The target was bacterial GDP-mannose pyrophosphatase.

Target sequence: MHEDEIRFPNGQSGIYGLVEKTDFALVVPQHADGRFQMVEQYRYPVSGRFWEFPAGALEENPDADPTEIARTELEEETGLRAQVMTKLGEQFPASGLTTNVCHIYLATGLEPGPTERESQEADMITAKFSRAEIIEMINKGAVKDSLTISAFGLLAIADWG

Starting binder sequence: SKEEKRELIKIIRELLAKLYDNYNGDKDAHEELVNILRDYFGDDIKGMSPDEGLDYFVEWLEKNDPEFAEEFKKSAVFKATMLRALQAFRKQQ

The two are predicted to dock like this:
């Protein structure tokens, strides 16, 4: 948590609180049958379990490649590897507070990874859902992660065109 | 017995309905569902992943209440709720 002194265009000064965070990579894994792979885990800050697309922070490595982080998180959380990674866009997790960016990818050509995945945390589960099922889950609160919903929204927007 | 299974299914349906309307807000309903998995299904699903346990439950439901089994399979929230309960059961093992 940082507080920065800032100067407004009118010459006045103020204090702005912010949190420096590393960027994220978020991956939307889509199977050939059109269903999406999701993960479910406990989120301590909100005291609940929610379904999300796989995601992970980029490490504090200046050479970190968001695409490779996305591939790694996909395999670690679901046991899947993707033949194709397509960048969908970038989103701000909390642009009024945090400095980071979420890099969002569509992963297709999904296959089981070559390494027997070390079991995810004993707490995490993974399963497949159709587009209609995810819509139901969003409407009923089983999916509440804003970046997951934004990524799903980017896919929907592509279909509108 | 058939009567015991019918009553069990009625209870499961009621718990799933409560959690459908309040996915994370009814901790008592969640805990009761986990208790049912332990007490009635535990020997059958011990050692299964949540996905395997879900398949077992759906097959059991198809045999014992095909109409509710069809309703269950159409709901993502019912599936998500059961997967969560199965994982909680697995962690207790």

Every structure, gain, loss and neutral result described here was computed rather than measured.

The first variant made two substitutions in binder helix 5, Lys79Asn and Arg84Glu. Lys79 had formed a salt bridge with target Glu133, and Arg84 had rested against target Arg49. The pair ranked lower than the starting design. Asn79 found no lasting partner, while Glu84 gained a salt bridge to Arg49 but sat near the target's negative Glu40. The lost bridge or the new repulsion could have been responsible. The parent sequence, meaning the best design so far, changed only when a variant outranked it.

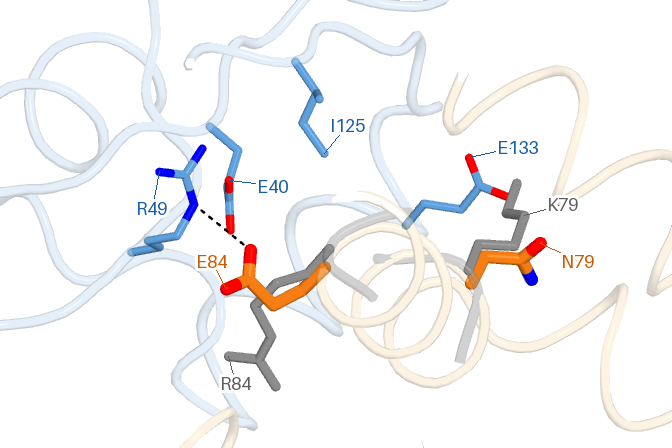
Arg84Glu and Lys79Asn, with old side chains in gray, new ones in orange, and target Glu40, Arg49, Ile125 and Glu133 in blue. Each close-up shows one of several predicted models, with close polar atoms joined by dashes; the discussion ignores those that don't recur across predictions.

Val77Phe enlarged a helix 5 residue that lay against target Glu136 and Lys140. This variant was inferior by the score. The ring additionally reached target Met137 and Ala142, but binder Ser75 and the backbone of Ala76 lost their hydrogen bonds to Glu136. The extra bulk may have unseated the start of the helix.

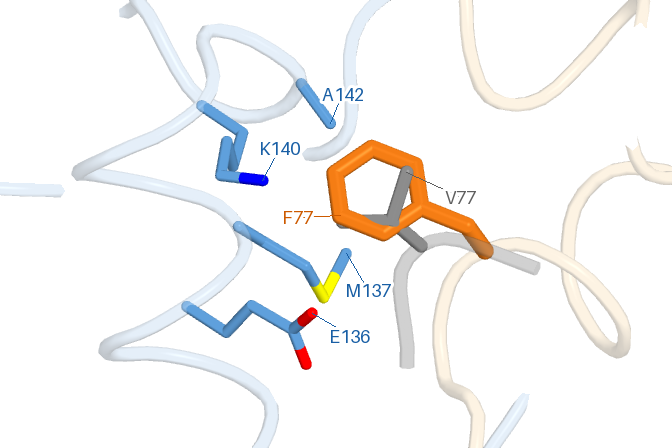
Val77Phe beside target Glu136, Met137, Lys140 and Ala142.

Leu83Glu replaced a helix 5 leucine that leaned on target Trp51. The substitution was predicted to be severely damaging. The binder could not be placed reliably, so its new contacts were unknown, but burying a charge in a hydrophobic spot was a plausible cause.

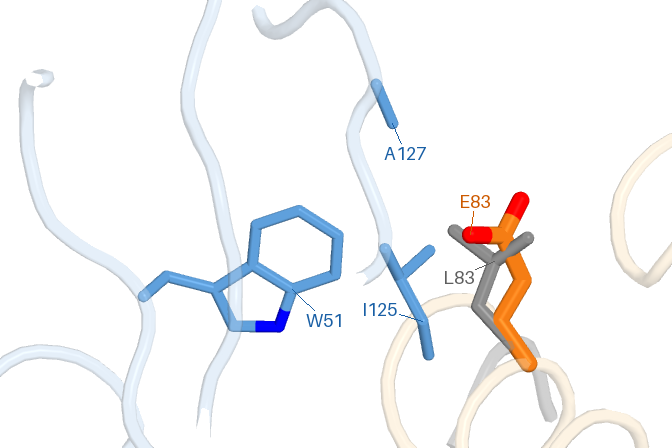
Leu83Glu with target Trp51, Ile125 and Ala127.

In binder helix 1, Tyr20Trp changed a residue that hydrogen-bonded to target Glu136 and lay along Lys140. It ranked about level with the parent sequence and was not kept. Tryptophan preserved both interactions, suggesting that one ring could stand in for the other.

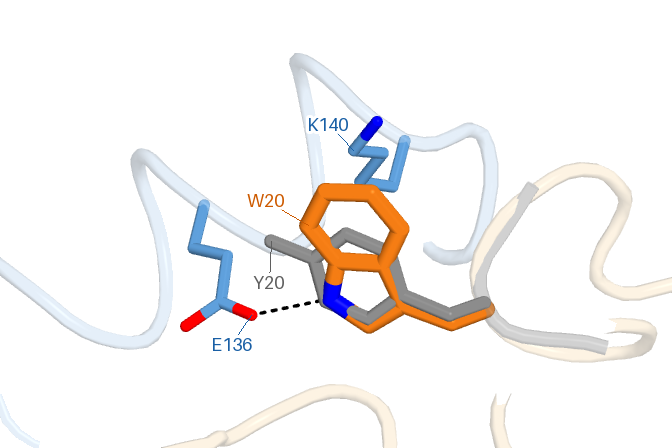
Tyr20Trp next to target Glu136 and Lys140.

Val77Lys put a positive charge where the binder's valine had touched target Glu136 and Lys140. By the model, this variant was far less likely to bind. No dependable arrangement of the complex emerged. Despite the nearby glutamate, a long, charged side chain probably suited this snug site poorly.

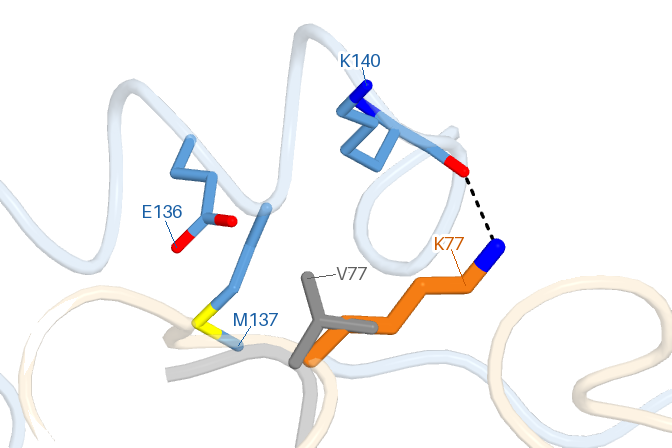
Val77Lys among target Glu136, Met137 and Lys140.

Ser75Asn and Arg84Tyr came together. Ser75, in the binder loop before helix 5, had hydrogen-bonded to target Glu136, while Arg84 had contacted target Arg49. The combination ranked lower. Asn75 only grazed Glu136, and Tyr84 settled against target Glu40 and Arg49. This variant alone could not show which substitution carried the cost.

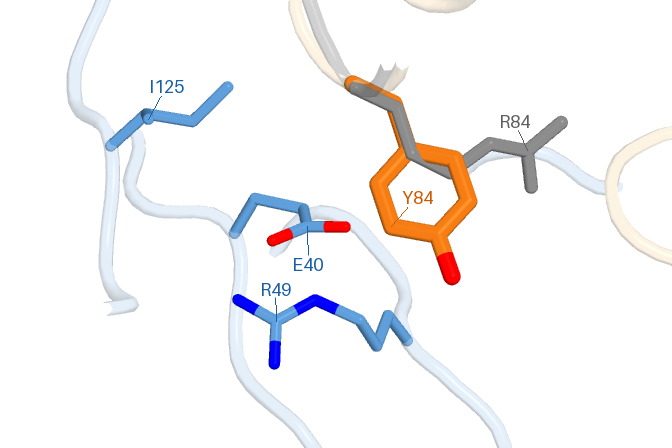
Arg84Tyr near target Glu40, Arg49 and Ile125.

Ser75Asn was then paired with Gln87Asn, altering both the serine bonded to target Glu136 and a helix 5 glutamine that touched target Ile125 and hydrogen-bonded to the Ala122 backbone. These were predicted to be tolerated, and the parent sequence stayed. Asn75 again lost its bond, while Asn87 remained on Ile125 and bonded to the target's Asp123 backbone. Binder Arg90 took over at Ala122. The serine's bond thus seemed dispensable, casting suspicion on Arg84Tyr in the previous variant.

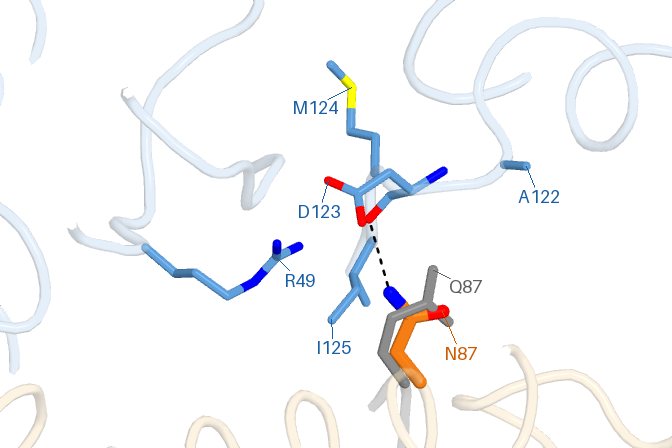
Gln87Asn with target Ala122, Asp123 and Ile125.

Tyr20Asp exchanged the binder ring that contacted target Glu136 and Lys140 for a short acid. The result was superior by the score and became the parent sequence. Asp20 stayed against Lys140 and formed a salt bridge with it. That attraction apparently outweighed both the lost hydrogen bond and the closeness of negative Glu136.

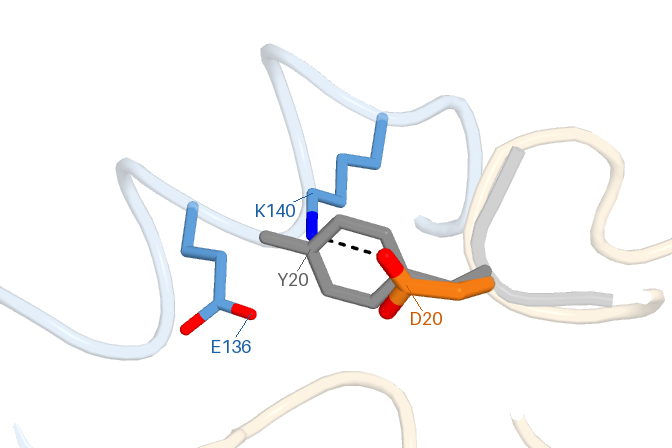
Tyr20Asp beside target Glu136 and Lys140.

Asp51Asn removed the charge from a residue in binder helix 3 that only brushed target Thr126 and Ala127. Predicted to be advantageous, it was carried forward alongside Asp20. Asn51 made a hydrogen bond to the Thr126 backbone. An amide can donate hydrogen bonds where a charged aspartate cannot, which probably explained the gain.

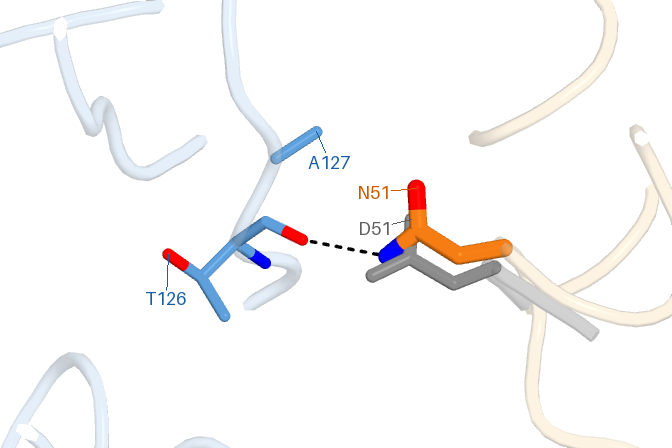
Asp51Asn next to target Thr126 and Ala127.

Near the end of binder helix 5, Lys91Gln replaced a lysine that formed a salt bridge with target Asp123. The ranking hardly moved, and lysine was retained. Gln91 made only glancing contact with target Ala122 and Asp123, so the bridge seemed to contribute little, as is common for charge pairs exposed to water.

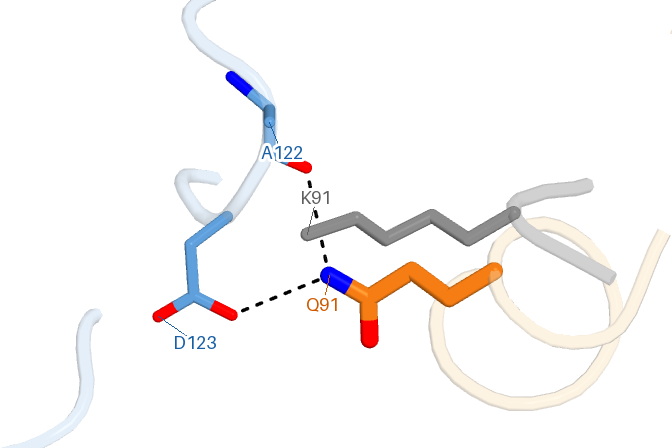
Lys91Gln near target Ala122 and Asp123.

Ser1Gly altered the binder's first residue, which had no persistent contact with the target. The variant was about as likely to bind, by the model, and was not adopted. Glycine likewise stayed clear of the interface.

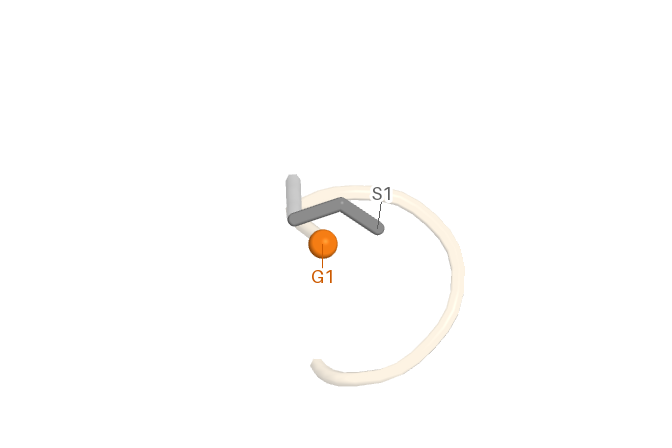
Ser1Gly, with no target residue close enough to show.

Asn51Gln lengthened the binder side chain that hydrogen-bonded to the backbone of target Thr126. It was inferior to the parent sequence by the score. Gln51 lost that bond and merely skimmed target Ala127, while binder Val77 lost touch with target Met137. Since the amide itself was unchanged, its reach appeared to matter.

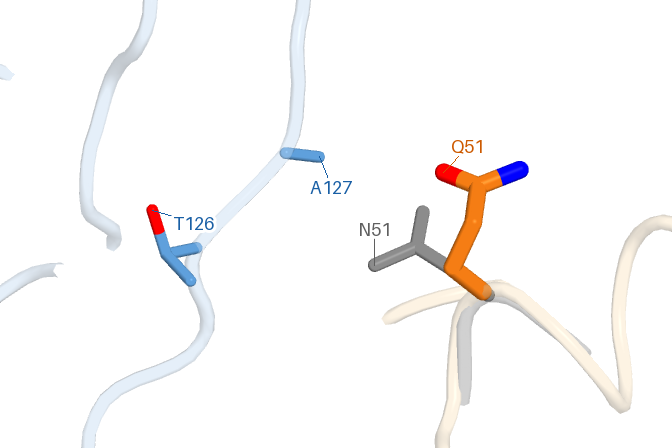
Asn51Gln with target Thr126 and Ala127.

Leu83Met swapped the binder leucine on target Trp51 for an unbranched hydrophobic residue. This variant ranked far lower. Met83 left Trp51 and made only faint contact with target Ile125, Thr126 and Ala127, and binder Lys79 lost its hold on target Lys128 and Phe129. Together with the glutamate result, this suggested that the site needed leucine's shape as well as its nonpolar character.

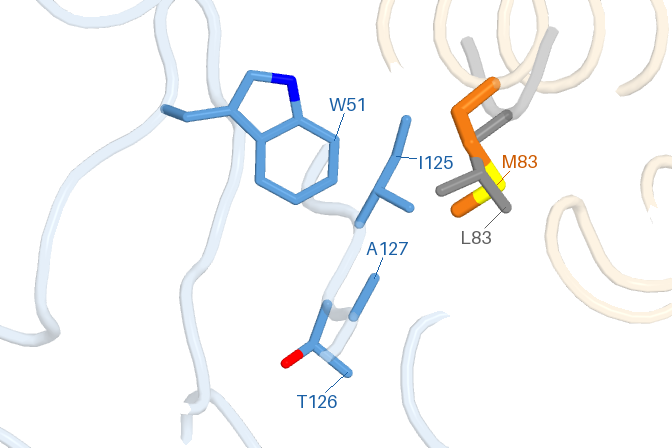
Leu83Met among target Trp51, Ile125, Thr126 and Ala127.

The next variant combined Asp20Gln and Val77Tyr. Binder Asp20 had paired with target Lys140, and Val77 had nestled against target Glu136, Met137 and Lys140. Together they were predicted to be highly damaging. Gln20 had no stable partner. Tyr77 added hydrogen bonds to the target backbone from Lys140 to Ala142, but binder Ser75 and Ala76 lost theirs to Glu136, just as with phenylalanine. Crowding and the missing salt bridge may both have contributed.

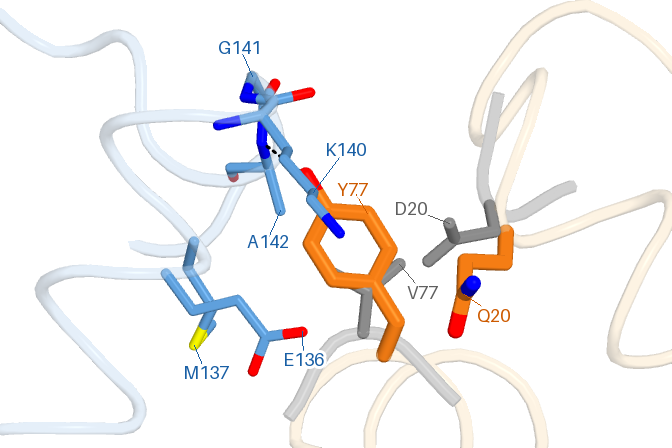
Val77Tyr and Asp20Gln with target Glu136, Met137, Lys140, Gly141 and Ala142.

Tyr23Trp was tried with Arg84Ala. From a binder loop, Tyr23 had hydrogen-bonded to target Glu40 and Trp51 and rested on Trp51 and Ala142, while Arg84 had lain against target Glu40 and Arg49. By the model, binding became much less likely. Trp23 traded the tyrosine's hydrogen bonds for one to the Arg49 backbone and spread onto target Phe50 and Gly141, whereas Ala84 scarcely reached the target. Either a poorly accommodated ring or the gap left by arginine could have explained the drop.

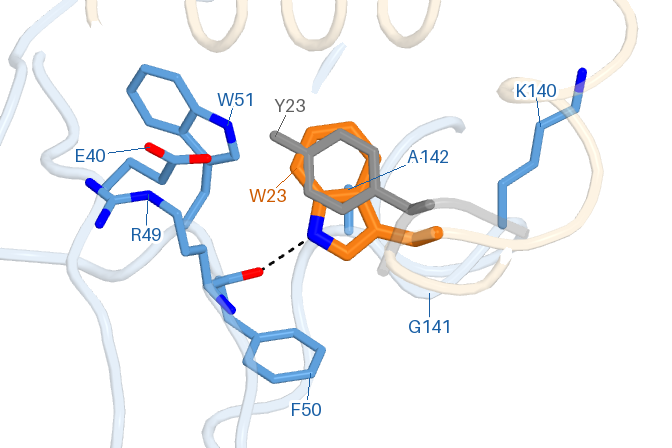
Tyr23Trp near target Glu40, Arg49, Phe50, Trp51 and Ala142.

Ala88Thr changed a helix 5 residue that did not consistently touch the target. It was predicted to be tolerated, leaving the parent sequence as it was. Threonine found no partner either, which presumably accounted for the neutral result.

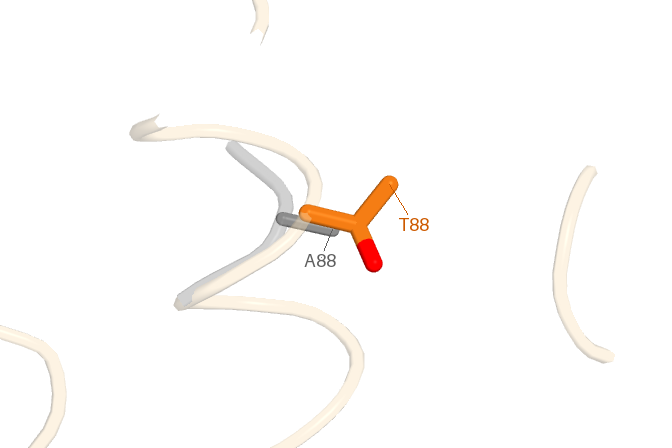
Ala88Thr, with no target residue near enough to draw.

Asn24Asp and Ala76Pro were introduced together. In a binder loop, Asn24 had touched target Gly48 and Arg49 and hydrogen-bonded to the latter's backbone. Ala76, at the start of helix 5, had contacted target Glu133, Glu136 and Met137, with its own backbone bonded to Glu136. The variant ranked higher, and both substitutions were kept. Asp24 lay against target Phe50 and formed a salt bridge with target Lys144. Pro76 could not donate the backbone hydrogen bond, but extended the contact to target Phe129. Meanwhile, binder Tyr23 exchanged target Glu40 and Trp51 for Phe50 and Gly141, and binder Pro50 met target Ile125. The new charge pair and proline's natural fit at the start of a helix may both have helped, though neither was tested alone.

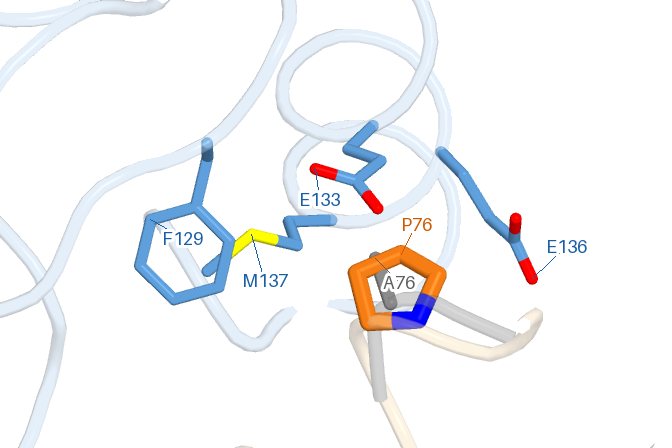
Ala76Pro beside target Phe129, Glu133, Glu136 and Met137.

That variant was the best overall. Carrying Tyr20Asp, Asn24Asp, Asp51Asn and Ala76Pro, it ranked far higher than the starting design, and its interface was predicted with confidence.

Final binder sequence: SKEEKRELIKIIRELLAKLDDNYDGDKDAHEELVNILRDYFGDDIKGMSPNEGLDYFVEWLEKNDPEFAEEFKKSPVFKATMLRALQAFRKQQ

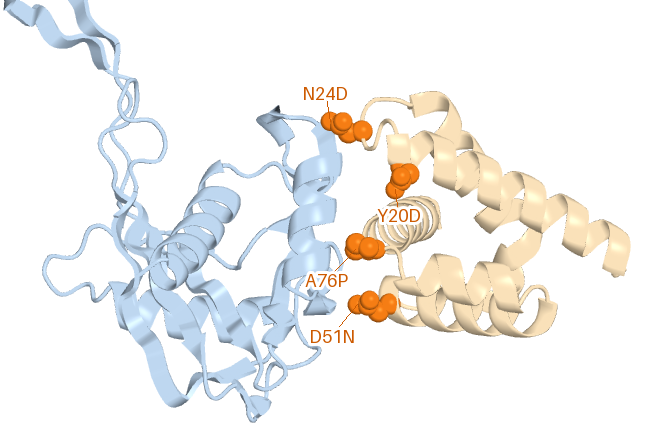
The final complex, with the target in pale blue, the binder in pale orange and the side chains that differ from the start as orange spheres.

For this target, the predictions favored a core of compact, nonpolar side chains on binder helix 5. Ala80 and Leu83 covered target Trp51, while Pro76 and Val77 fitted against the target helix running from Glu133 to Lys140. Charged replacements at binder positions 77 and 83 fared badly, as did aromatic rings at 77 and even methionine at 83. Tyr23 and Arg84 also looked worth keeping, although they were only changed in paired substitutions.

Around that core, the predictions favored short polar side chains with well-placed partners: aspartate at 20 for target Lys140, asparagine rather than aspartate or glutamine at 51 for the target's Thr126 backbone, and, on the evidence of a paired change, aspartate at 24 for target Lys144. Binder positions 1, 88 and 91 accepted the substitutions tried, as did 75 and 87 together. Matching each site's size and charge served the design better than enlarging a side chain to touch more of the target.